Researcher: The target is a GNAT family N-acetyltransferase from Elizabethkingia, or possibly one domain of it: MHIQIVEKKDKDYSAIQQIYNEVRNEIPFLSEISDFKDALNGEAIYEAIADGETIAFISLWEPDNFIHYLFVSPLYQNKAIGLQLITYLSEVYGKPLGLKCLLENTNAVRFYKKNGFHEKYRGTSAEGEYIYFELQ

The starting design is an 87-residue minibinder: MSIAIVAMVLVKDELTPELREAIRERFRELGLDVEALEEAFDIVDEIGDEDELYRRTKKAYLEASEEEKEAVRKLWEVIKKVEEELQ

Backbone model:
């Protein structure tokens, strides 16, 4: 699938909010986020665009090379869009890249393991136990 | 206590007793403020919740001066090197 990856520079978070809400419908243990402008403040944000539509986004807390959010529209699953976004960030910002993944999100855990991320440690958050994954 | 120190103790690895001591030794070697480091460890322990810790340190970093931000980045590099040496 052909996509364009662009850095988000506008202040319209409606597409990001819709993608997250759709993902939450399928993964209800994810926390509600009502204000992405606040949640993403100070983070670098990249969107995947297909046919003029935002279909995925990724955010990076640059000082730590920490991926805070990575979500793909449920309508575009299994098309390697998440991997394309991660690859793009690794090329622009370098490695290592890190992220936290809830243990309960078993599909995401498998995705990160399959795509070269290594478990560095585990911890507990308000949403549950997580694995800290690192792409080295 | 400087917000630079608070942000510094939010490394991604668990702050085990071994890691904390290694960071203390490196701070002593570099002539950095060990007392501020201990206060930062206390704050991390008091808050406990990693999501709240992330929110607070991000807010503090974004509100910091450019000079303070640069100091935080340098201290993060110091701590990351200590972590690598322990692995």
């Amino acid at each position: 699938m052909h996509i364009q990856i662009v850095e988000k520079k506008d202040k319209d978070y409606s597409a990001i909010q819709q993608i997250y809400n759709e993902v939450r419908n399928e993964i209800p243990f994810l926390s509600e986020i009502s204000d992405f402008k606040d949640a993403l403040n100070g983070e670098a944000i990249y969107e995947a665009i297909a046919d003029g539509e935002t279909i995925a986004f990724i955010s990076l807390w640059e000082p730590d090379n920490f991926i805070h959010y990575l979500f793909v529209s449920p309508l575009y699953q299994n098309k390697a869009i998440g991997l394309q976004l991660i690859t793009y960030l690794s090329e622009v910002y370098g490695k290592p890249l890190g992220l936290k993944c809830l243990l309960e999100n078993t599909n995401a855990v498998r995705f990160y393991k399959k795509n070269g991320f290594h478990e560095k440690y585990r911890g507990t958050s308000a949403e549950g136990e997580y694995i800290y994954f690192e792409l080295q | 206590m400087s917000i630079a120190i608070v942000a510094m103790v939010l490394v991604k690895d668990e702050l085990t007793p071994e890691l904390r001591e290694a960071i203390r030794e490196r701070f002593r070697e570099l002539g950095l403020d060990v007392e501020a480091l201990e206060e930062a460890f206390d704050i991390v322990d008091e808050i406990g919740d990693e999501d709240e810790l992330y929110r607070r340190t991000k807010k503090a970093y974004l509100e910091a001066s450019e000079e303070e931000k640069e100091a935080v980045r340098k201290l993060w590099e110091v701590i990351k090197k200590v972590e690598e040496e322990l692995q």

What is the site like?

Modeller: It spans strands, helices and loops of the target, mixing aromatic residues such as Trp61, Phe66 and Tyr130 with charged ones such as Glu43, Asp64 and Lys100. Every structure and binding outcome discussed here is computed, not measured.

Researcher: Would changing the binder's lysine 12 to tyrosine help or hurt the interaction?

Modeller: Hurt, according to the prediction. Neither version of this loop gives a reliable placement on the target, so contacts cannot say why.

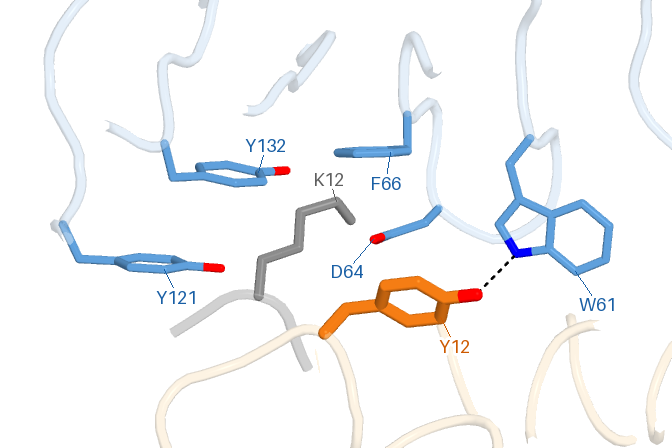
Lysine 12 to tyrosine near target Asp64, Phe66 and Tyr132, with the old side chain gray, the new one orange and target residues blue. Dashes in these pictures mark polar contacts in a single prediction; a bond that most other predictions lack is treated as absent in the text.

Researcher: Does tyrosine 61 to leucine hurt binding?

Modeller: Yes, predicted binding is weaker. This residue sits in the binder's fourth helix, and the complex is uncertain before and after.

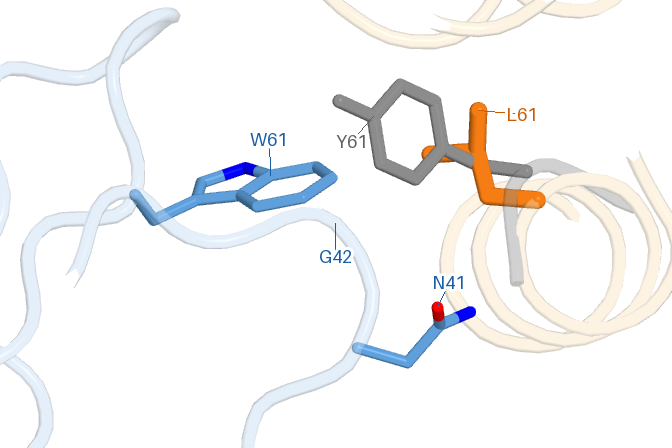
Tyrosine 61 to leucine near target Asn41, Gly42 and Trp61, with the old binder overlaid on the new pose.

Researcher: Tell me whether glutamine 87 to glutamate gains or loses affinity.

Modeller: It loses predicted affinity. The substitution adds negative charge at the binder's tail, but there is still no dependable pose to interpret.

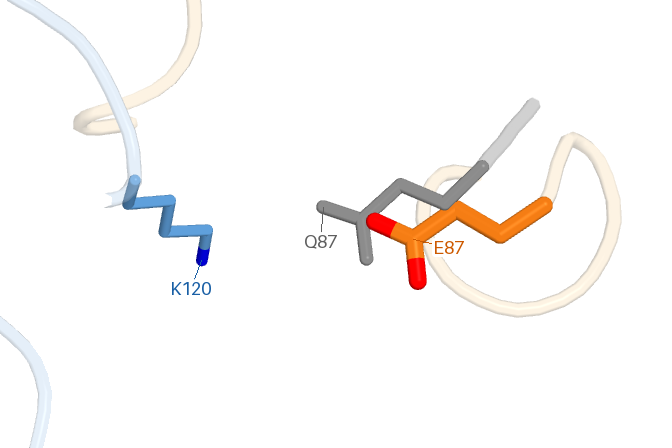
Glutamine 87 to glutamate near target Lys120.

Researcher: Is the lysine 12 to serine design worse than the parent sequence, our best so far?

Modeller: Yes, it is predicted to be worse. Shortening this loop side chain leaves the placement unresolved, and the start remains the parent sequence.

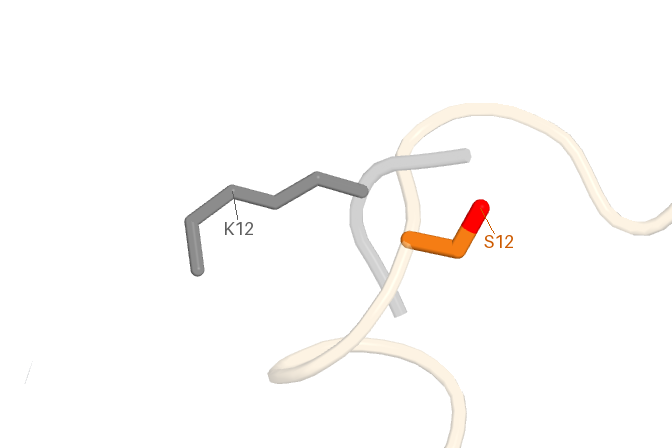
Lysine 12 to serine, with the old binder overlaid on the new pose.

Researcher: Would the binder bind better or worse after aspartate 13 to valine?

Modeller: Better, in the model, so the substitution is carried forward. Val13 makes no lasting contact with the target, so the benefit may be indirect, perhaps through the shape of its loop.

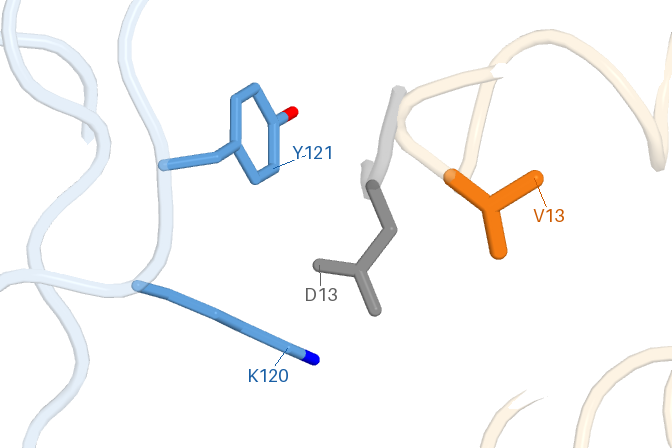
Aspartate 13 to valine near target Lys120 and Tyr121.

Researcher: Would glutamate 50 to proline help or hurt?

Modeller: It is predicted to help greatly, and is kept. Binder Glu50 forms a salt bridge with target Lys100 and rests against Tyr130, whereas proline lies against Ser125 and Tyr130. Binder Asp51 takes over the salt bridge, and Asp49 reaches target Ala126. Proline often suits the start of a helix, and may settle the fourth helix here.

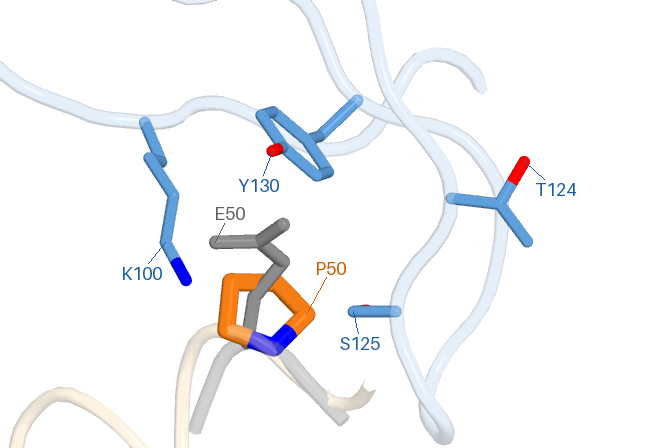
Glutamate 50 to proline near target Lys100, Ser125 and Tyr130.

Researcher: Does proline 50 to threonine hurt binding?

Modeller: Yes, predicted binding falls sharply. Without the proline ring against target Ser125 and Tyr130, the binder can no longer be placed reliably.

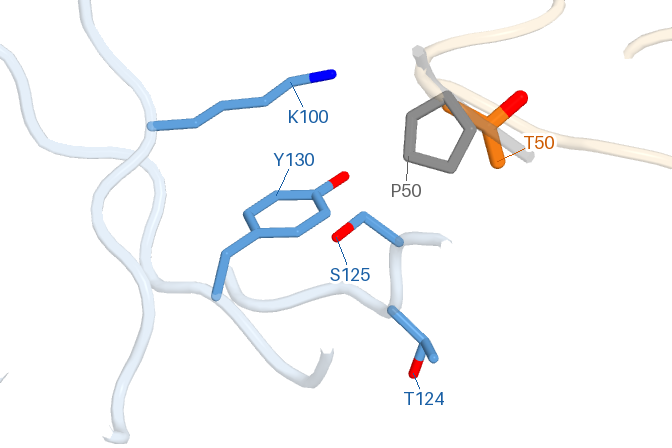
Proline 50 to threonine near target Lys100, Ser125 and Tyr130.

Researcher: Tell me whether tyrosine 54 to lysine, together with leucine 62 to isoleucine, gains or loses affinity.

Modeller: It loses much of its predicted affinity. In the parent sequence's fourth helix, Tyr54 hydrogen-bonds to target Glu43 and nestles among Trp61, Phe66 and His68, while Leu62 fits against target Asn41, Gly42 and Trp61. The new pose is uncertain, and neither substitution can be blamed alone.

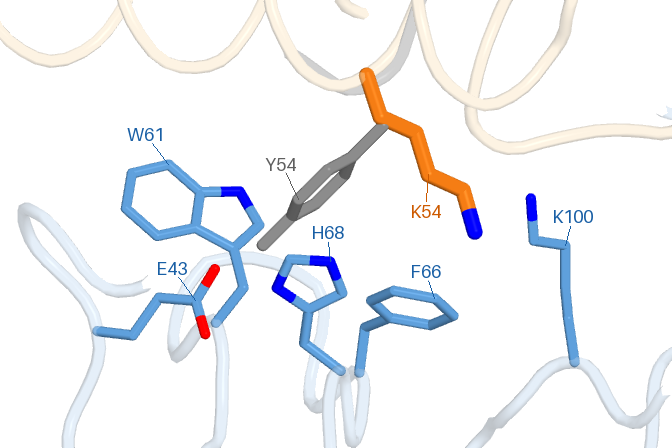
Tyrosine 54 to lysine, overlaid on the earlier pose, near target Glu43, Trp61, Phe66 and His68.

Researcher: Is the design with tyrosine 54 to phenylalanine and tyrosine 61 to tryptophan worse than the parent sequence?

Modeller: Yes, far worse in the prediction, with no dependable pose. Phenylalanine lacks the hydroxyl that bonds to target Glu43, and tryptophan adds bulk where binder Tyr61 meets target Trp61 and Pro63. Either or both could be responsible.

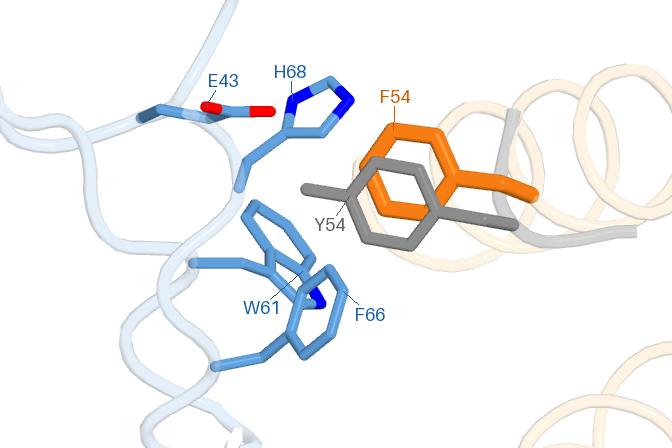
Tyrosine 54 to phenylalanine, overlaid on the earlier pose, near target Glu43, Trp61, Phe66 and His68.

Researcher: Would binding be better or worse after lysine 58 to asparagine?

Modeller: Much worse, as modelled. From the binder's fourth helix, Lys58 lies along target Trp61, forms a salt bridge with Glu43 and hydrogen-bonds to the backbone of Ala39 and Asn41. Asparagine is neutral and probably too short to do all this, and the placement becomes uncertain.

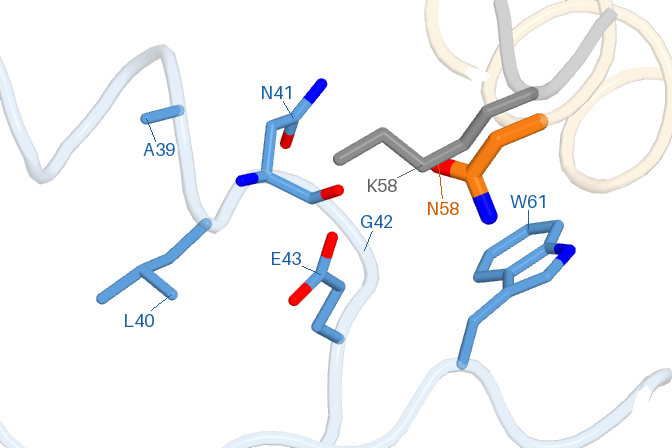
Lysine 58 to asparagine, overlaid on the earlier pose, near target Ala39, Asn41, Glu43 and Trp61.

Researcher: Would glutamate 14 to isoleucine, with leucine 62 to alanine, help or hurt?

Modeller: The pair is predicted to hurt badly, leaving no clear pose. The binder's loop residue Glu14 normally leans on target Tyr121, and alanine probably cannot fill Leu62's place beside target Asn41, Gly42 and Trp61. The two effects cannot be separated.

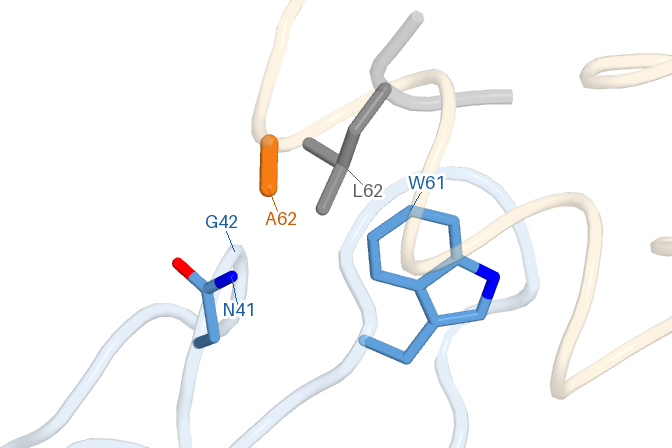
Leucine 62 to alanine near target Asn41, Gly42 and Trp61.

Researcher: Does leucine 62 to lysine hurt binding?

Modeller: Yes, the expected loss is large, and the pose becomes unreliable. This isolates position 62, suggesting that the patch at target Asn41, Gly42 and Trp61 prefers nonpolar leucine to a long, charged side chain.

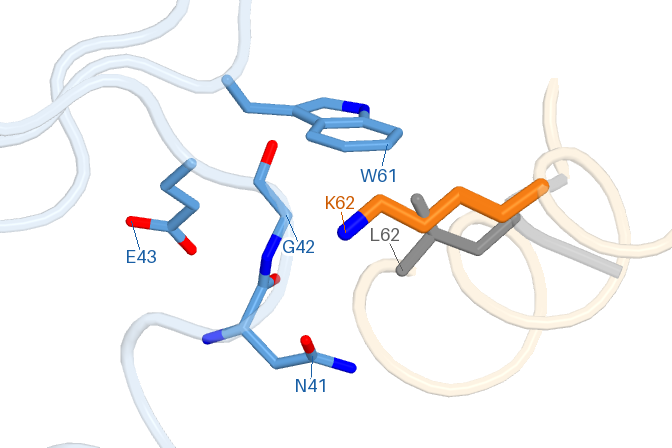
Leucine 62 to lysine, overlaid on the earlier pose, near target Asn41, Gly42 and Trp61.

Researcher: Tell me whether lysine 58 to leucine gains or loses affinity.

Modeller: Computed affinity drops steeply, with no settled placement. Leucine could still cover target Trp61, but offers nothing to Glu43 or the nearby backbone. Together with the asparagine result, this suggests that lysine's reach and charged tip matter.

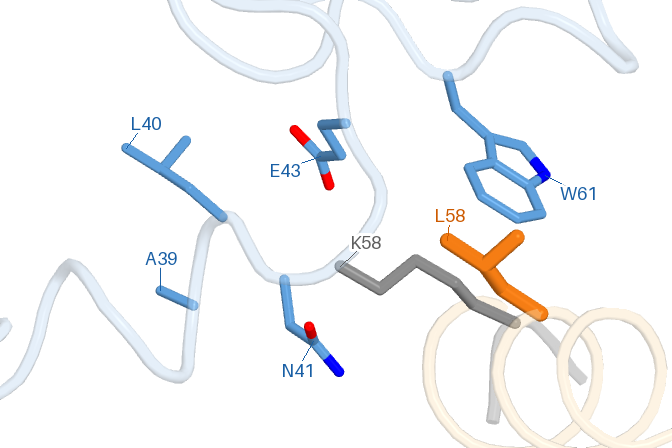
Lysine 58 to leucine, overlaid on the earlier pose, near target Ala39, Asn41, Glu43 and Trp61.

Researcher: Is the proline 50 to leucine design worse than the parent sequence?

Modeller: Yes, predicted binding is far worse. Leucine keeps the contact with target Tyr130 but trades Ser125 for Lys100. Binder Asp49 shifts from target Ala126 to Ser125, and binder Leu62 leaves target Asn41 and Gly42, so the disturbance seems to travel along the helix.

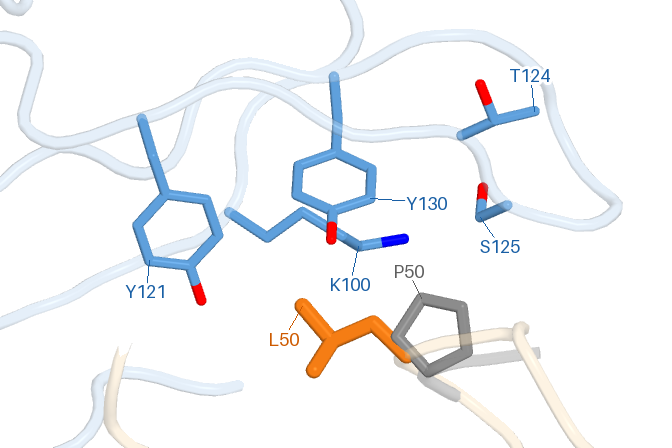
Proline 50 to leucine near target Lys100, Ser125 and Tyr130.

Researcher: Would the binder bind better or worse after tyrosine 61 to lysine?

Modeller: Far worse, the model suggests, and its placement becomes doubtful. The tyrosine ring presumably gives target Trp61 and Pro63 a broad face that lysine, like leucine earlier, cannot supply.

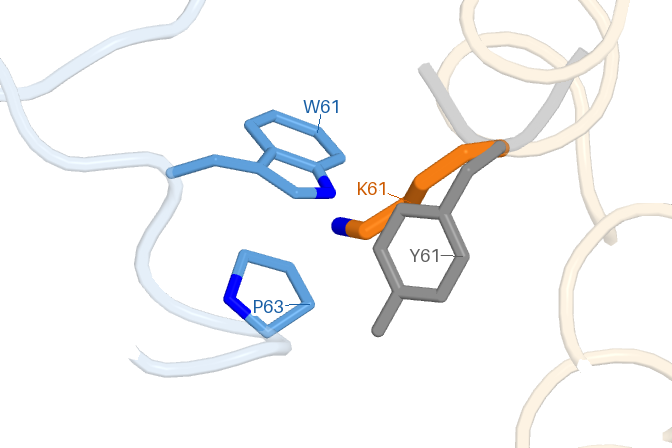
Tyrosine 61 to lysine, overlaid on the earlier pose, near target Trp61 and Pro63.

Researcher: Would lysine 12 to phenylalanine help or hurt?

Modeller: It helps predicted binding and joins the parent sequence. The salt bridge to target Asp64 is lost, but Phe12 settles against target Phe66 and Tyr132 and makes a backbone hydrogen bond to Tyr121. Binder Met8 also gains contact with target Trp61 and Pro63, and binder Trp76 with target Asp64. Aromatic packing may explain the gain, though perhaps only once the binder is well seated, since tyrosine here does not help the starting design.

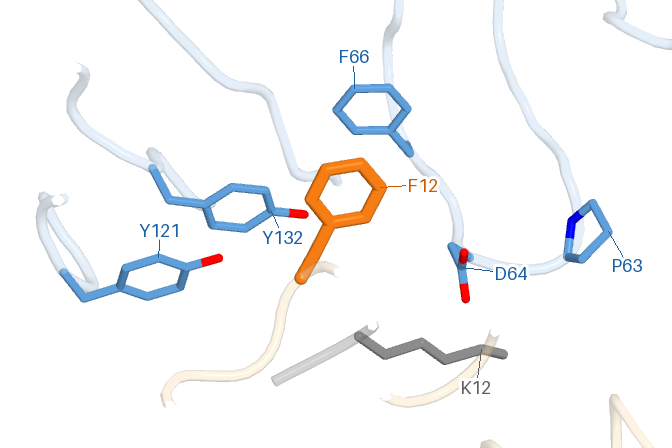
Lysine 12 to phenylalanine near target Asp64, Phe66, Tyr121 and Tyr132.

Researcher: Does proline 50 to glutamate, with tryptophan 76 to arginine, hurt binding?

Modeller: No, it is predicted to help, and both are kept. Where proline touches target Lys100, Ser125 and Tyr130, Glu50 hydrogen-bonds to and rests against target Tyr121 and Tyr130. In the binder's fifth helix, Arg76 replaces tryptophan's hydrogen bond to target Asp64 with a salt bridge, and bonds to the backbone of Pro63. Binder Phe12 gains contact with target Asp64 but loses its backbone bond, and the Met8 contacts go. Proline beats glutamate in an earlier setting, so neither substitution gets the credit alone.

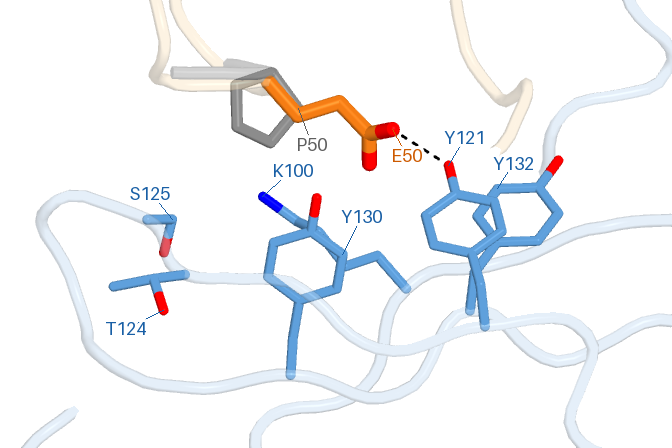
Proline 50 to glutamate near target Lys100, Tyr121, Ser125 and Tyr130.

Researcher: Tell me whether valine 13 to tryptophan gains or loses affinity.

Modeller: It loses a great deal of predicted affinity. Both side chains only graze target Tyr121, but binder Phe12 leaves target Tyr132, Glu50 loses its hydrogen bond to target Tyr121, and Asp51 its salt bridge to target Lys100. The bulky ring may distort the loop and shift the binder.

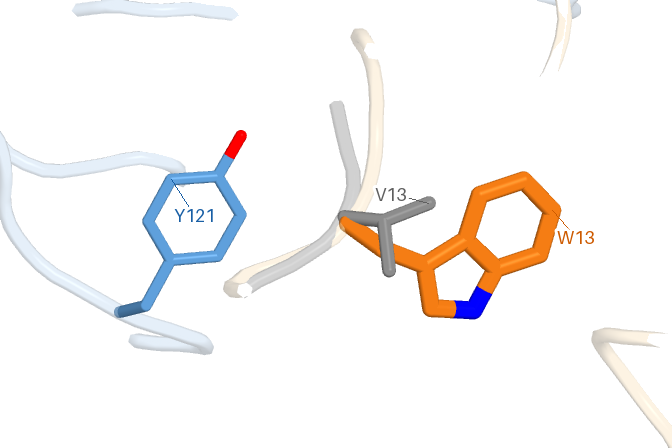
Valine 13 to tryptophan near target Tyr121.

Researcher: Is the tyrosine 54 to leucine design worse than the parent sequence?

Modeller: Yes, it is expected to bind less well. Leucine still meets target Trp61 and Phe66, but loses His68 and the hydrogen bond to Glu43, so nonpolar bulk appears to do only part of tyrosine's job.

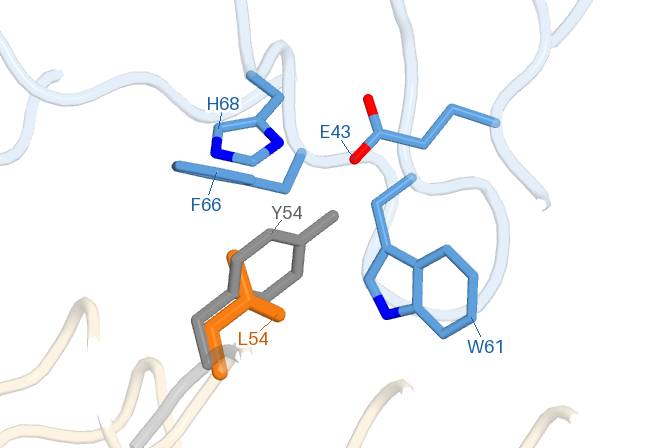
Tyrosine 54 to leucine near target Glu43, Trp61, Phe66 and His68.

Researcher: Which design is best overall?

Modeller: The one carrying lysine 12 to phenylalanine, aspartate 13 to valine and tryptophan 76 to arginine, with position 50 back at glutamate. It is predicted to bind far better than the start, through a confidently modelled interface: MSIAIVAMVLVFVELTPELREAIRERFRELGLDVEALEEAFDIVDEIGDEDELYRRTKKAYLEASEEEKEAVRKLREVIKKVEEELQ

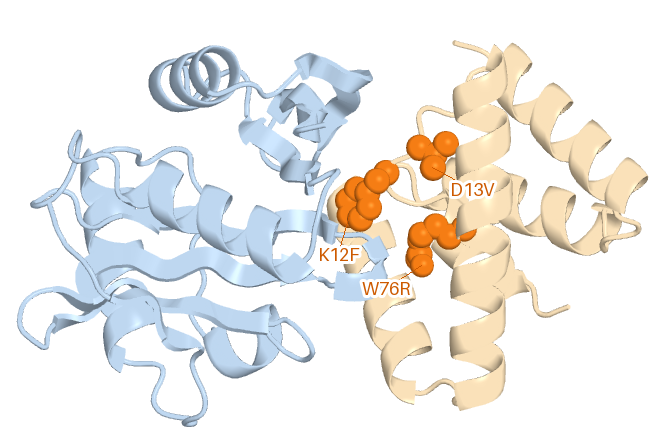
The final complex, with the target pale blue, the binder pale orange and side chains that differ from the start as orange spheres.

Researcher: What does this target want from a binder?

Modeller: The predictions favor a helix that surrounds target Trp61 with four side chains: Tyr54, with a hydroxyl for target Glu43; Lys58, long and positive, for Glu43 and the nearby backbone; aromatic Tyr61; and nonpolar Leu62. Around that core, they favor Phe12 against target Phe66 and Tyr132, a compact valine at 13, and either Pro50 or the combination of Glu50 and Arg76. Binder Asp51 and Glu83 pair with target Lys100 and Lys120, though neither is varied.

They disfavor shortening and neutralizing Lys58, trading Tyr54 for leucine, and placing lysine at binder positions 61 or 62, tryptophan at 13, or threonine or leucine at 50.